The target is the XisI protein from Bacteroidota.

Target sequence: METVTEKTSRHQRIIVDYLKERSAIKHANLPDCENMLVADTENHHYQLLTTGWAPDRFIHSITFHLDIAPDGKIWIRANWTDTDIAQKLVERGVAKSDIVLGFYPDYMREESEYAVC

Starting antibody Fv: VH: DVQLQESGPSLVKPSQTLSLTCSVTGDSVNSIGVSWIRKFPGNRLEYMGYVSRGDRIYYNPSLKSRISITRDTSKNQYYLDLNSVTTEDTATYYCANLLLEYWGQGTLVTVSA VL: DIVLTQSPATLSVTPGNSVSLSCRASQSLNNFLHWYQQKSHESPRLLIKFANQLESGIPSRFSGSGSGTDFTLSINSVETEDFGMYFCQQIRRKNRTFGGGTKLEIK

Predicted starting complex, target first:
Amino acid sequence: METVTEKTSRHQRIIVDYLKERSAIKHANLPDCENMLVADTENHHYQLLTTGWAPDRFIHSITFHLDIAPDGKIWIRANWTDTDIAQKLVERGVAKSDIVLGFYPDYMREESEYAVC
Amino acid sequence: DVQLQESGPSLVKPSQTLSLTCSVTGDSVNSIGVSWIRKFPGNRLEYMGYVSRGDRIYYNPSLKSRISITRDTSKNQYYLDLNSVTTEDTATYYCANLLLEYWGQGTLVTVSA
Amino acid sequence: DIVLTQSPATLSVTPGNSVSLSCRASQSLNNFLHWYQQKSHESPRLLIKFANQLESGIPSRFSGSGSGTDFTLSINSVETEDFGMYFCQQIRRKNRTFGGGTKLEIK
């Protein structure tokens, strides 16, 4: 049986690997922007940040925000992308019961296939 | 693989109660949350309310005094009652899952003397 | 309640051309806005979730953008099956109001 500590470590590895892959994507129309993984591995806050100059404005945006809760579940706090990150986590081995769509209010979460809390 | 189907009378007289049933079929999953939506002549959509899987209920404030949404989990059926109807309640009525990803085909209800 | 204002009310387009449909909200929605299509004699069909997430099975010529109060549905190279009504819907509040719709019709 997997401990909460083992689950948390596994989930951290999955999140970090995925966000590193996403950070490597370059956008031709934003040559002066960088994508950065910002990871607090002690308190389990993981963000992908895009920052730099677009042609007509400065960009500073958190495109993903994921937390790992004390019980080892992954909370998706923000997703400003067109990617279903929950599905990507499932493909990488995260159980649906360990994913919380934190951007949904609780009554919507109970209608999803993911955990409510 | 989940399917929703509205049923009920197509003609209701003013001052009566409009009663509709949403039957949910498909796979063997547990009950779902259901929303009710109506579309008026002239293409205006109105969200009427929902009942969640956990039996939480929400009613649109504009309908709150007249609407009732209930369900029978043993039959996978969901019910809409709208009291004291007028001709302005003439619309196509839809049921959908709570997240409005899957919709029934709709049923036109005409309120006329 | 949150009011959604769609513009234009009617948009006439020749197939093959691209169009953009506007939805403006009376309050910030962040990205809690969905887009639906309803063709004649059909039920509404979900196209775009959360402003920019394309629903499974929807052609890639559809896309969504915007956040906050200003949202856009774009159709690149309109096809004949795309004509019909398009509605935005906010899901920020339990009273999930719809916009008044934009009719996309052949020019």

Every structure and outcome described here is a computational prediction rather than a measurement.

## Step 1: Two light-chain loops

The first mutations are L:Asn31→Ile in CDR-L1 and L:Ile91→Thr in CDR-L3. (H: and L: mark the antibody's heavy and light chains, each numbered sequentially; target residues have no prefix.) The starting antibody has no reliable placement on XisI, so neither residue has contacts to describe.

The variant ranks about the same and is no easier to place. The starting design remains the parent sequence, the best so far, on which each step builds.

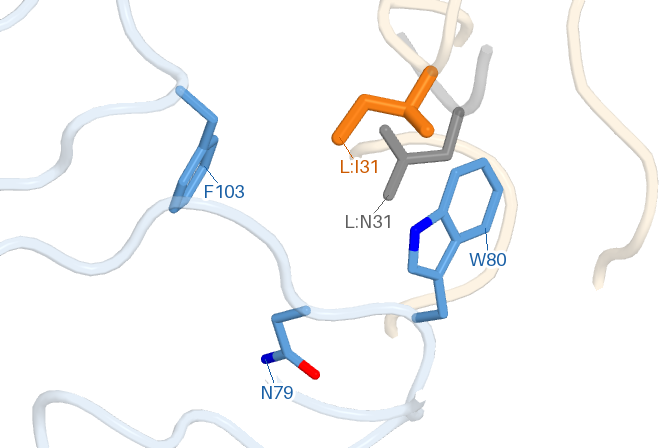
L:Asn31→Ile near Asn79, Trp80 and Phe103, with the old side chain in gray, the new one in orange and target residues in blue. The close-ups each come from a single predicted structure, whose polar contacts are dashed; the description keeps to bonds found in a majority of the models.

## Step 2: Isoleucine in CDR-L1

L:Asn30→Ile trades a polar amide for a branched hydrocarbon. The predicted effect is neutral, the binding mode is still uncertain, and the mutation is dropped.

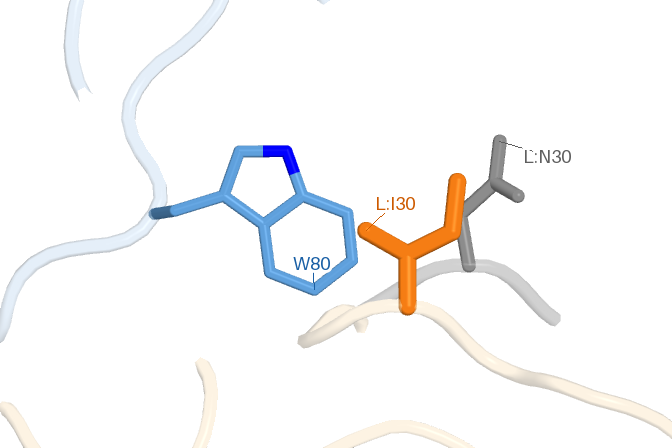
L:Asn30→Ile beside the target's Trp80.

## Step 3: Three loops at once

H:Ser52→Ile adds bulk to CDR-H2, L:Phe50→Gly removes a ring from CDR-L2, and L:Arg96→Leu removes a charge from CDR-L3. The trio ranks worse and is discarded. Without a dependable complex, there are no contacts to explain why.

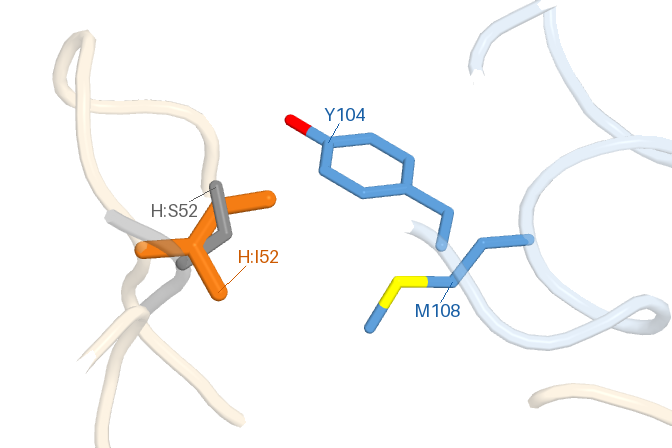
H:Ser52→Ile near Tyr104 and Met108, with the parent overlaid on the new pose.

## Step 4: Tyrosine in CDR-L1

L:Asn30→Tyr puts an aromatic ring where step 2 put isoleucine. The ranking hardly moves and no clear pose emerges, so the parent sequence stays.

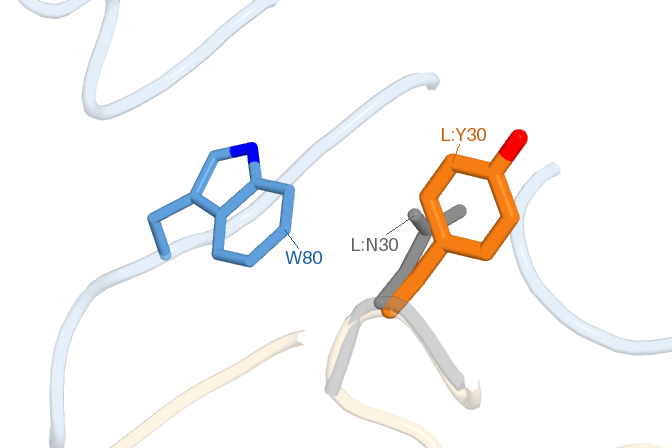
L:Asn30→Tyr beside the target's Trp80.

## Step 5: An acid in CDR-H2

H:Tyr50→Glu replaces a ring with a negative charge. Predicted binding is essentially unchanged and the placement is still unresolved. The tyrosine stays.

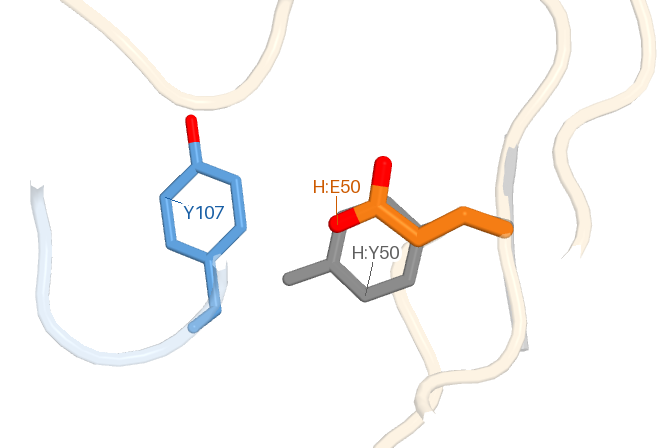
H:Tyr50→Glu beside the target's Tyr107.

## Step 6: Two leucines

H:Leu98→Tyr in CDR-H3 comes with L:Leu54→Arg in CDR-L2. Neither leucine has an established partner. The pair ranks far better and becomes the parent sequence.

The antibody now has a defined pose. H:Tyr98 rests against Met108 and hydrogen-bonds to Glu111, a bond that a leucine side chain cannot make. L:Arg54 lies near the target's Arg57, an unpromising pairing of like charges. The tyrosine offers the more obvious explanation, but the two effects cannot be separated.

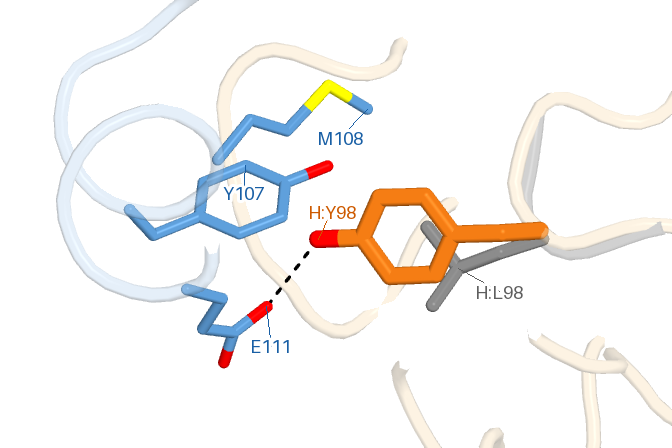
H:Leu98→Tyr near Tyr107, Met108 and Glu111, with the parent overlaid on the new pose.

## Step 7: Arginine in CDR-L2

L:Asn52→Arg lengthens a residue that lies against Trp80. The variant is predicted to bind more weakly and is set aside.

The arginine keeps that contact and adds a hydrogen bond to Trp80's backbone, but the antibody shifts. H:Tyr50 loses Glu111 and H:Arg53 loses its salt bridge to Glu113, while CDR-H2 makes other contacts with Glu110 and Glu111. Accommodating the long side chain may cost more than the new contacts return.

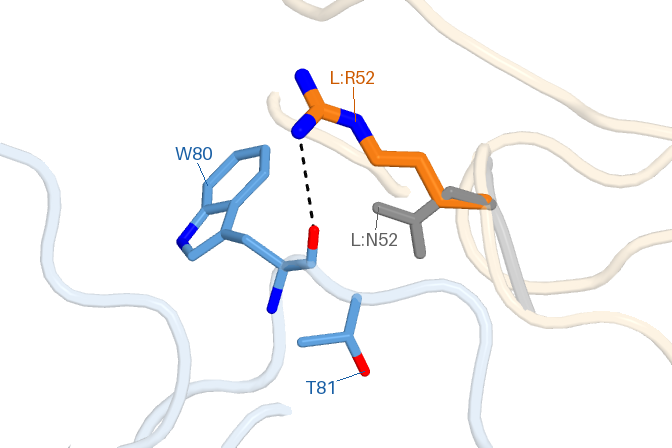
L:Asn52→Arg near Trp80 and Thr81, with the parent overlaid on the new pose.

## Step 8: Longer polar side chains

H:Gly54→Arg in CDR-H2 and L:Asn31→Gln in CDR-L1 change two residues with no consistent target contact. Together they are expected to enhance affinity, and both are kept.

H:Arg54 meets Glu111 and hydrogen-bonds to the backbone of Ser112. L:Gln31 bonds to the backbone of Asn79 and lies against Trp80 and Phe103. The pose moves too, with H:Ser52 taking over from H:Tyr50 at Glu111. Extra reach probably helps, though either mutation could account for the gain.

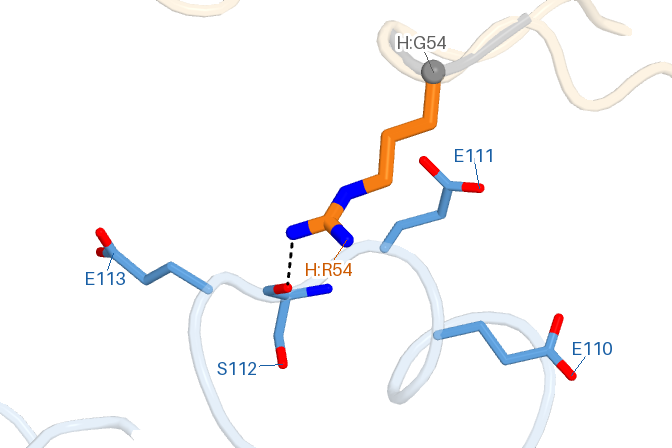
H:Gly54→Arg near Glu110, Glu111, Ser112 and Glu113, with the parent overlaid on the new pose.

## Step 9: A charge reversal and a threonine

H:Arg54→Glu flips the charge beside Glu111 and Ser112, and L:Phe50→Thr removes a ring that touches Met108. The predicted effect is strongly negative, so the parent sequence stands.

In a shifted pose, H:Glu54 only grazes Glu111, L:Thr50 sits against Phe103 and Tyr104, and L:Gln31 loses Asn79 and Trp80. Repulsion from the target's glutamates is a likely cause, and losing the ring may add to it.

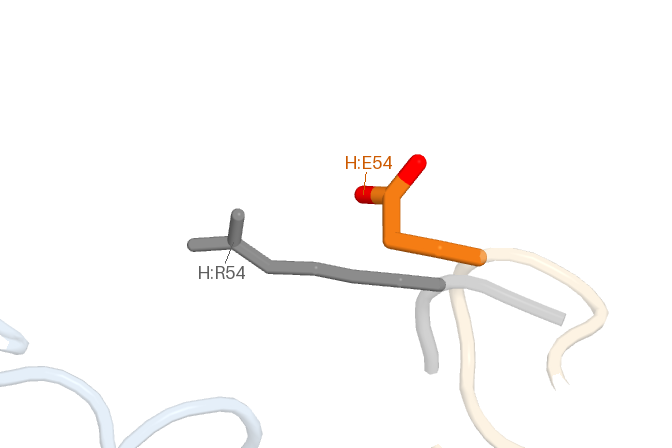
H:Arg54→Glu, with the parent overlaid on the new pose and no target residue near enough to draw.

## Step 10: Lysine and glycine in CDR-L1

L:Asn30→Lys changes a residue that just brushes Trp80, while L:Phe32→Gly changes one that touches Phe103, Tyr104, Pro105 and Met108. This variant ranks worse and is dropped.

Neither new residue holds a steady contact, and neighboring L:Gln31 loses Phe103. L:Phe50 and L:Ile91 pick up parts of the hydrophobic patch, but apparently too little to replace the ring.

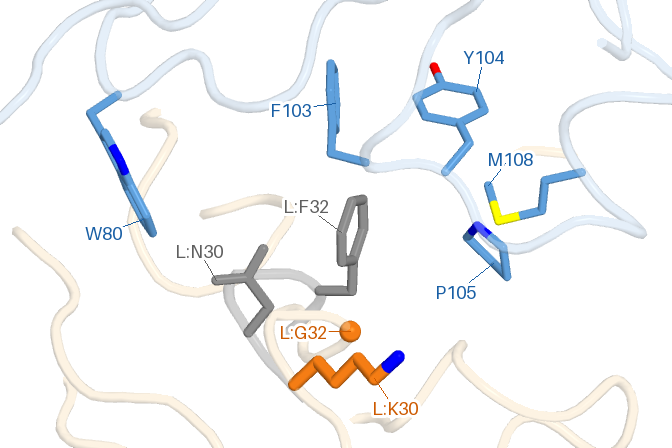
L:Phe32→Gly and L:Asn30→Lys with Trp80, Phe103, Tyr104, Pro105 and Met108.

## Step 11: Three branched side chains

This step combines H:Tyr98→Ile, L:Asn52→Thr and L:Ile91→Val. In the parent sequence, the tyrosine touches Glu111, the asparagine skims Trp80, and the isoleucine contacts Met108 while its backbone bonds to Tyr107. The combination is predicted to bind more tightly, and all three carry forward.

L:Thr52 hydrogen-bonds to the backbones of Trp80 and Thr81, H:Ile98 touches Tyr107 and Glu111, and L:Val91 keeps its predecessor's contacts. Glu111 also trades contacts with H:Ser52 and H:Arg54 for bonds to the backbones of H:Gly33 and H:Arg53. The compact threonine plausibly suits the target's loop, but its contribution is not isolated.

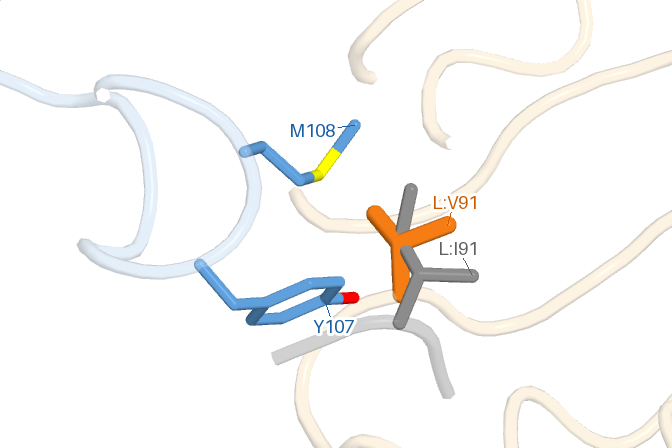
L:Ile91→Val beside Tyr107 and Met108.

## Step 12: Isoleucine in CDR-L2

L:Gln53→Ile replaces a residue that touches Asn79 and hydrogen-bonds to its backbone. The predicted effect is positive, and the mutation joins the parent sequence.

Isoleucine gives up the bond but nestles against Asn79, Asp84 and Phe103, while neighboring L:Arg54 gains contact with Asp82. Broader packing seems to be worth more here than the hydrogen bond.

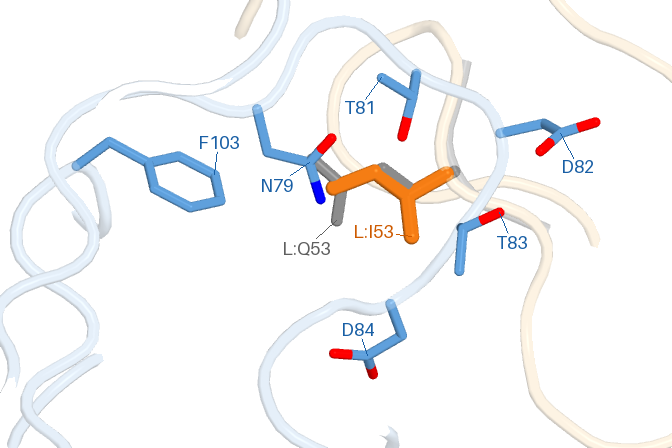
L:Gln53→Ile among Asn79, Thr81, Asp82, Thr83, Asp84 and Phe103.

## Step 13: Neighbors at Trp80

L:Asn30→Ile and L:Gln31→Arg alter two residues that touch Trp80; the glutamine also contacts Phe103 and Asn79's backbone. The pair is expected to reduce affinity and is not kept.

L:Arg31 reproduces the glutamine's contacts, while L:Ile30 scarcely reaches Trp80. That looser fit may matter, but the contacts do not clearly explain the result.

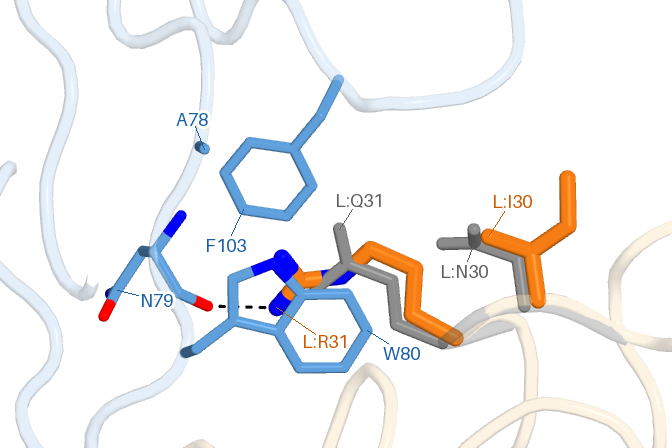
L:Gln31→Arg and L:Asn30→Ile with Ala78, Asn79, Trp80 and Phe103.

## Step 14: Leucines and a histidine

The mutations are L:Phe32→Leu, L:Phe50→Leu and L:Thr52→His. Both rings touch Pro105, and L:Phe50 also covers Phe103, Tyr104 and Met108. The threonine bonds to the backbones of Trp80 and Thr81. The variant ranks worse, leaving the parent sequence in place.

L:Leu32 still reaches Pro105, but L:Leu50 loses Pro105 and Met108. L:His52 touches Trp80 without making the backbone bonds. Reduced hydrophobic coverage and lost hydrogen bonding could each contribute.

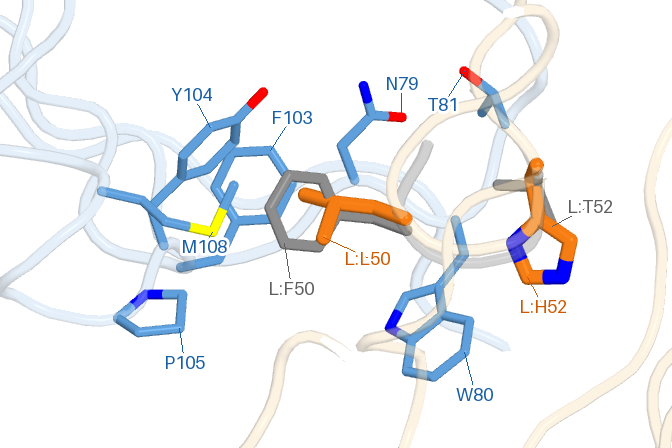
L:Phe50→Leu and L:Thr52→His with Asn79, Trp80, Thr81, Phe103, Tyr104, Pro105 and Met108.

## Step 15: Smaller heavy-chain residues

H:Tyr50→Asn replaces a ring lying against Tyr107, and H:Leu99→Val shortens a CDR-H3 residue that spans Met108, Glu111 and Ser112. Predicted binding is weaker, and neither is kept.

H:Asn50 has no stable partner, H:Val99 retains only Met108, and H:Arg53 loses its salt bridge to Glu111. The smaller side chains probably leave this part of the interface underfilled.

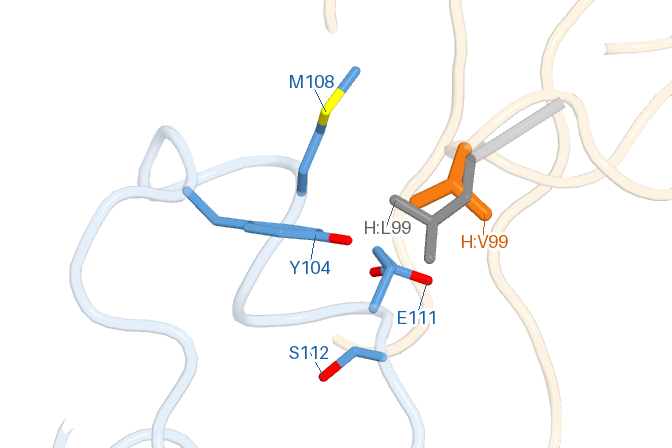
H:Leu99→Val near Tyr104, Met108, Glu111 and Ser112.

## The resulting design

The best design is the parent sequence from step 12, which also carries the mutations from steps 6, 8 and 11. It ranks far better than the start, and its interface is predicted with confidence.

Final sequence: VH: DVQLQESGPSLVKPSQTLSLTCSVTGDSVNSIGVSWIRKFPGNRLEYMGYVSRRDRIYYNPSLKSRISITRDTSKNQYYLDLNSVTTEDTATYYCANILLEYWGQGTLVTVSA VL: DIVLTQSPATLSVTPGNSVSLSCRASQSLNQFLHWYQQKSHESPRLLIKFATIRESGIPSRFSGSGSGTDFTLSINSVETEDFGMYFCQQVRRKNRTFGGGTKLEIK

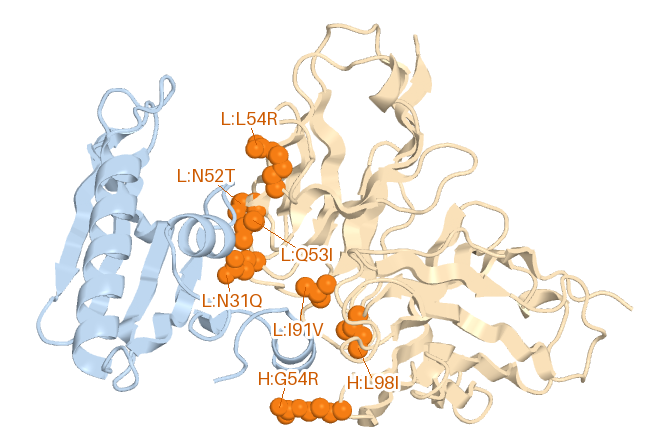
The final complex, with XisI in pale blue, the antibody in pale orange and side chains that differ from the start as orange spheres.

## What XisI wants from a binder

The predictions favor a binder that covers three patches, though most individual preferences are inferred from mutations made together.

Along the target's loop from Asn79 to Asp84, they favor neutral polar side chains that bond to the backbone, as L:Gln31 and L:Thr52 do. Beside them belongs a branched hydrophobic residue, L:Ile53, the only gain traced to a single mutation. Positive charges complete the patch, with L:Lys49 pairing with Asp84 and L:Arg54 with Asp82.

On the hydrophobic surface from Phe103 to Met108, they favor aromatic rings at L:Phe32, L:Phe50 and H:Tyr50, supported by aliphatic H:Leu99 and L:Val91.

At Glu110 and Glu111, they favor a positively charged CDR-H2. H:Arg53 pairs with Glu111, which also rests against H:Ile98, while H:Arg54 and H:Arg56 pair with Glu110.

The predictions argue against putting an acid opposite those glutamates, shrinking the aromatic residues or H:Leu99, and placing a bulky arginine or histidine at light-chain position 52.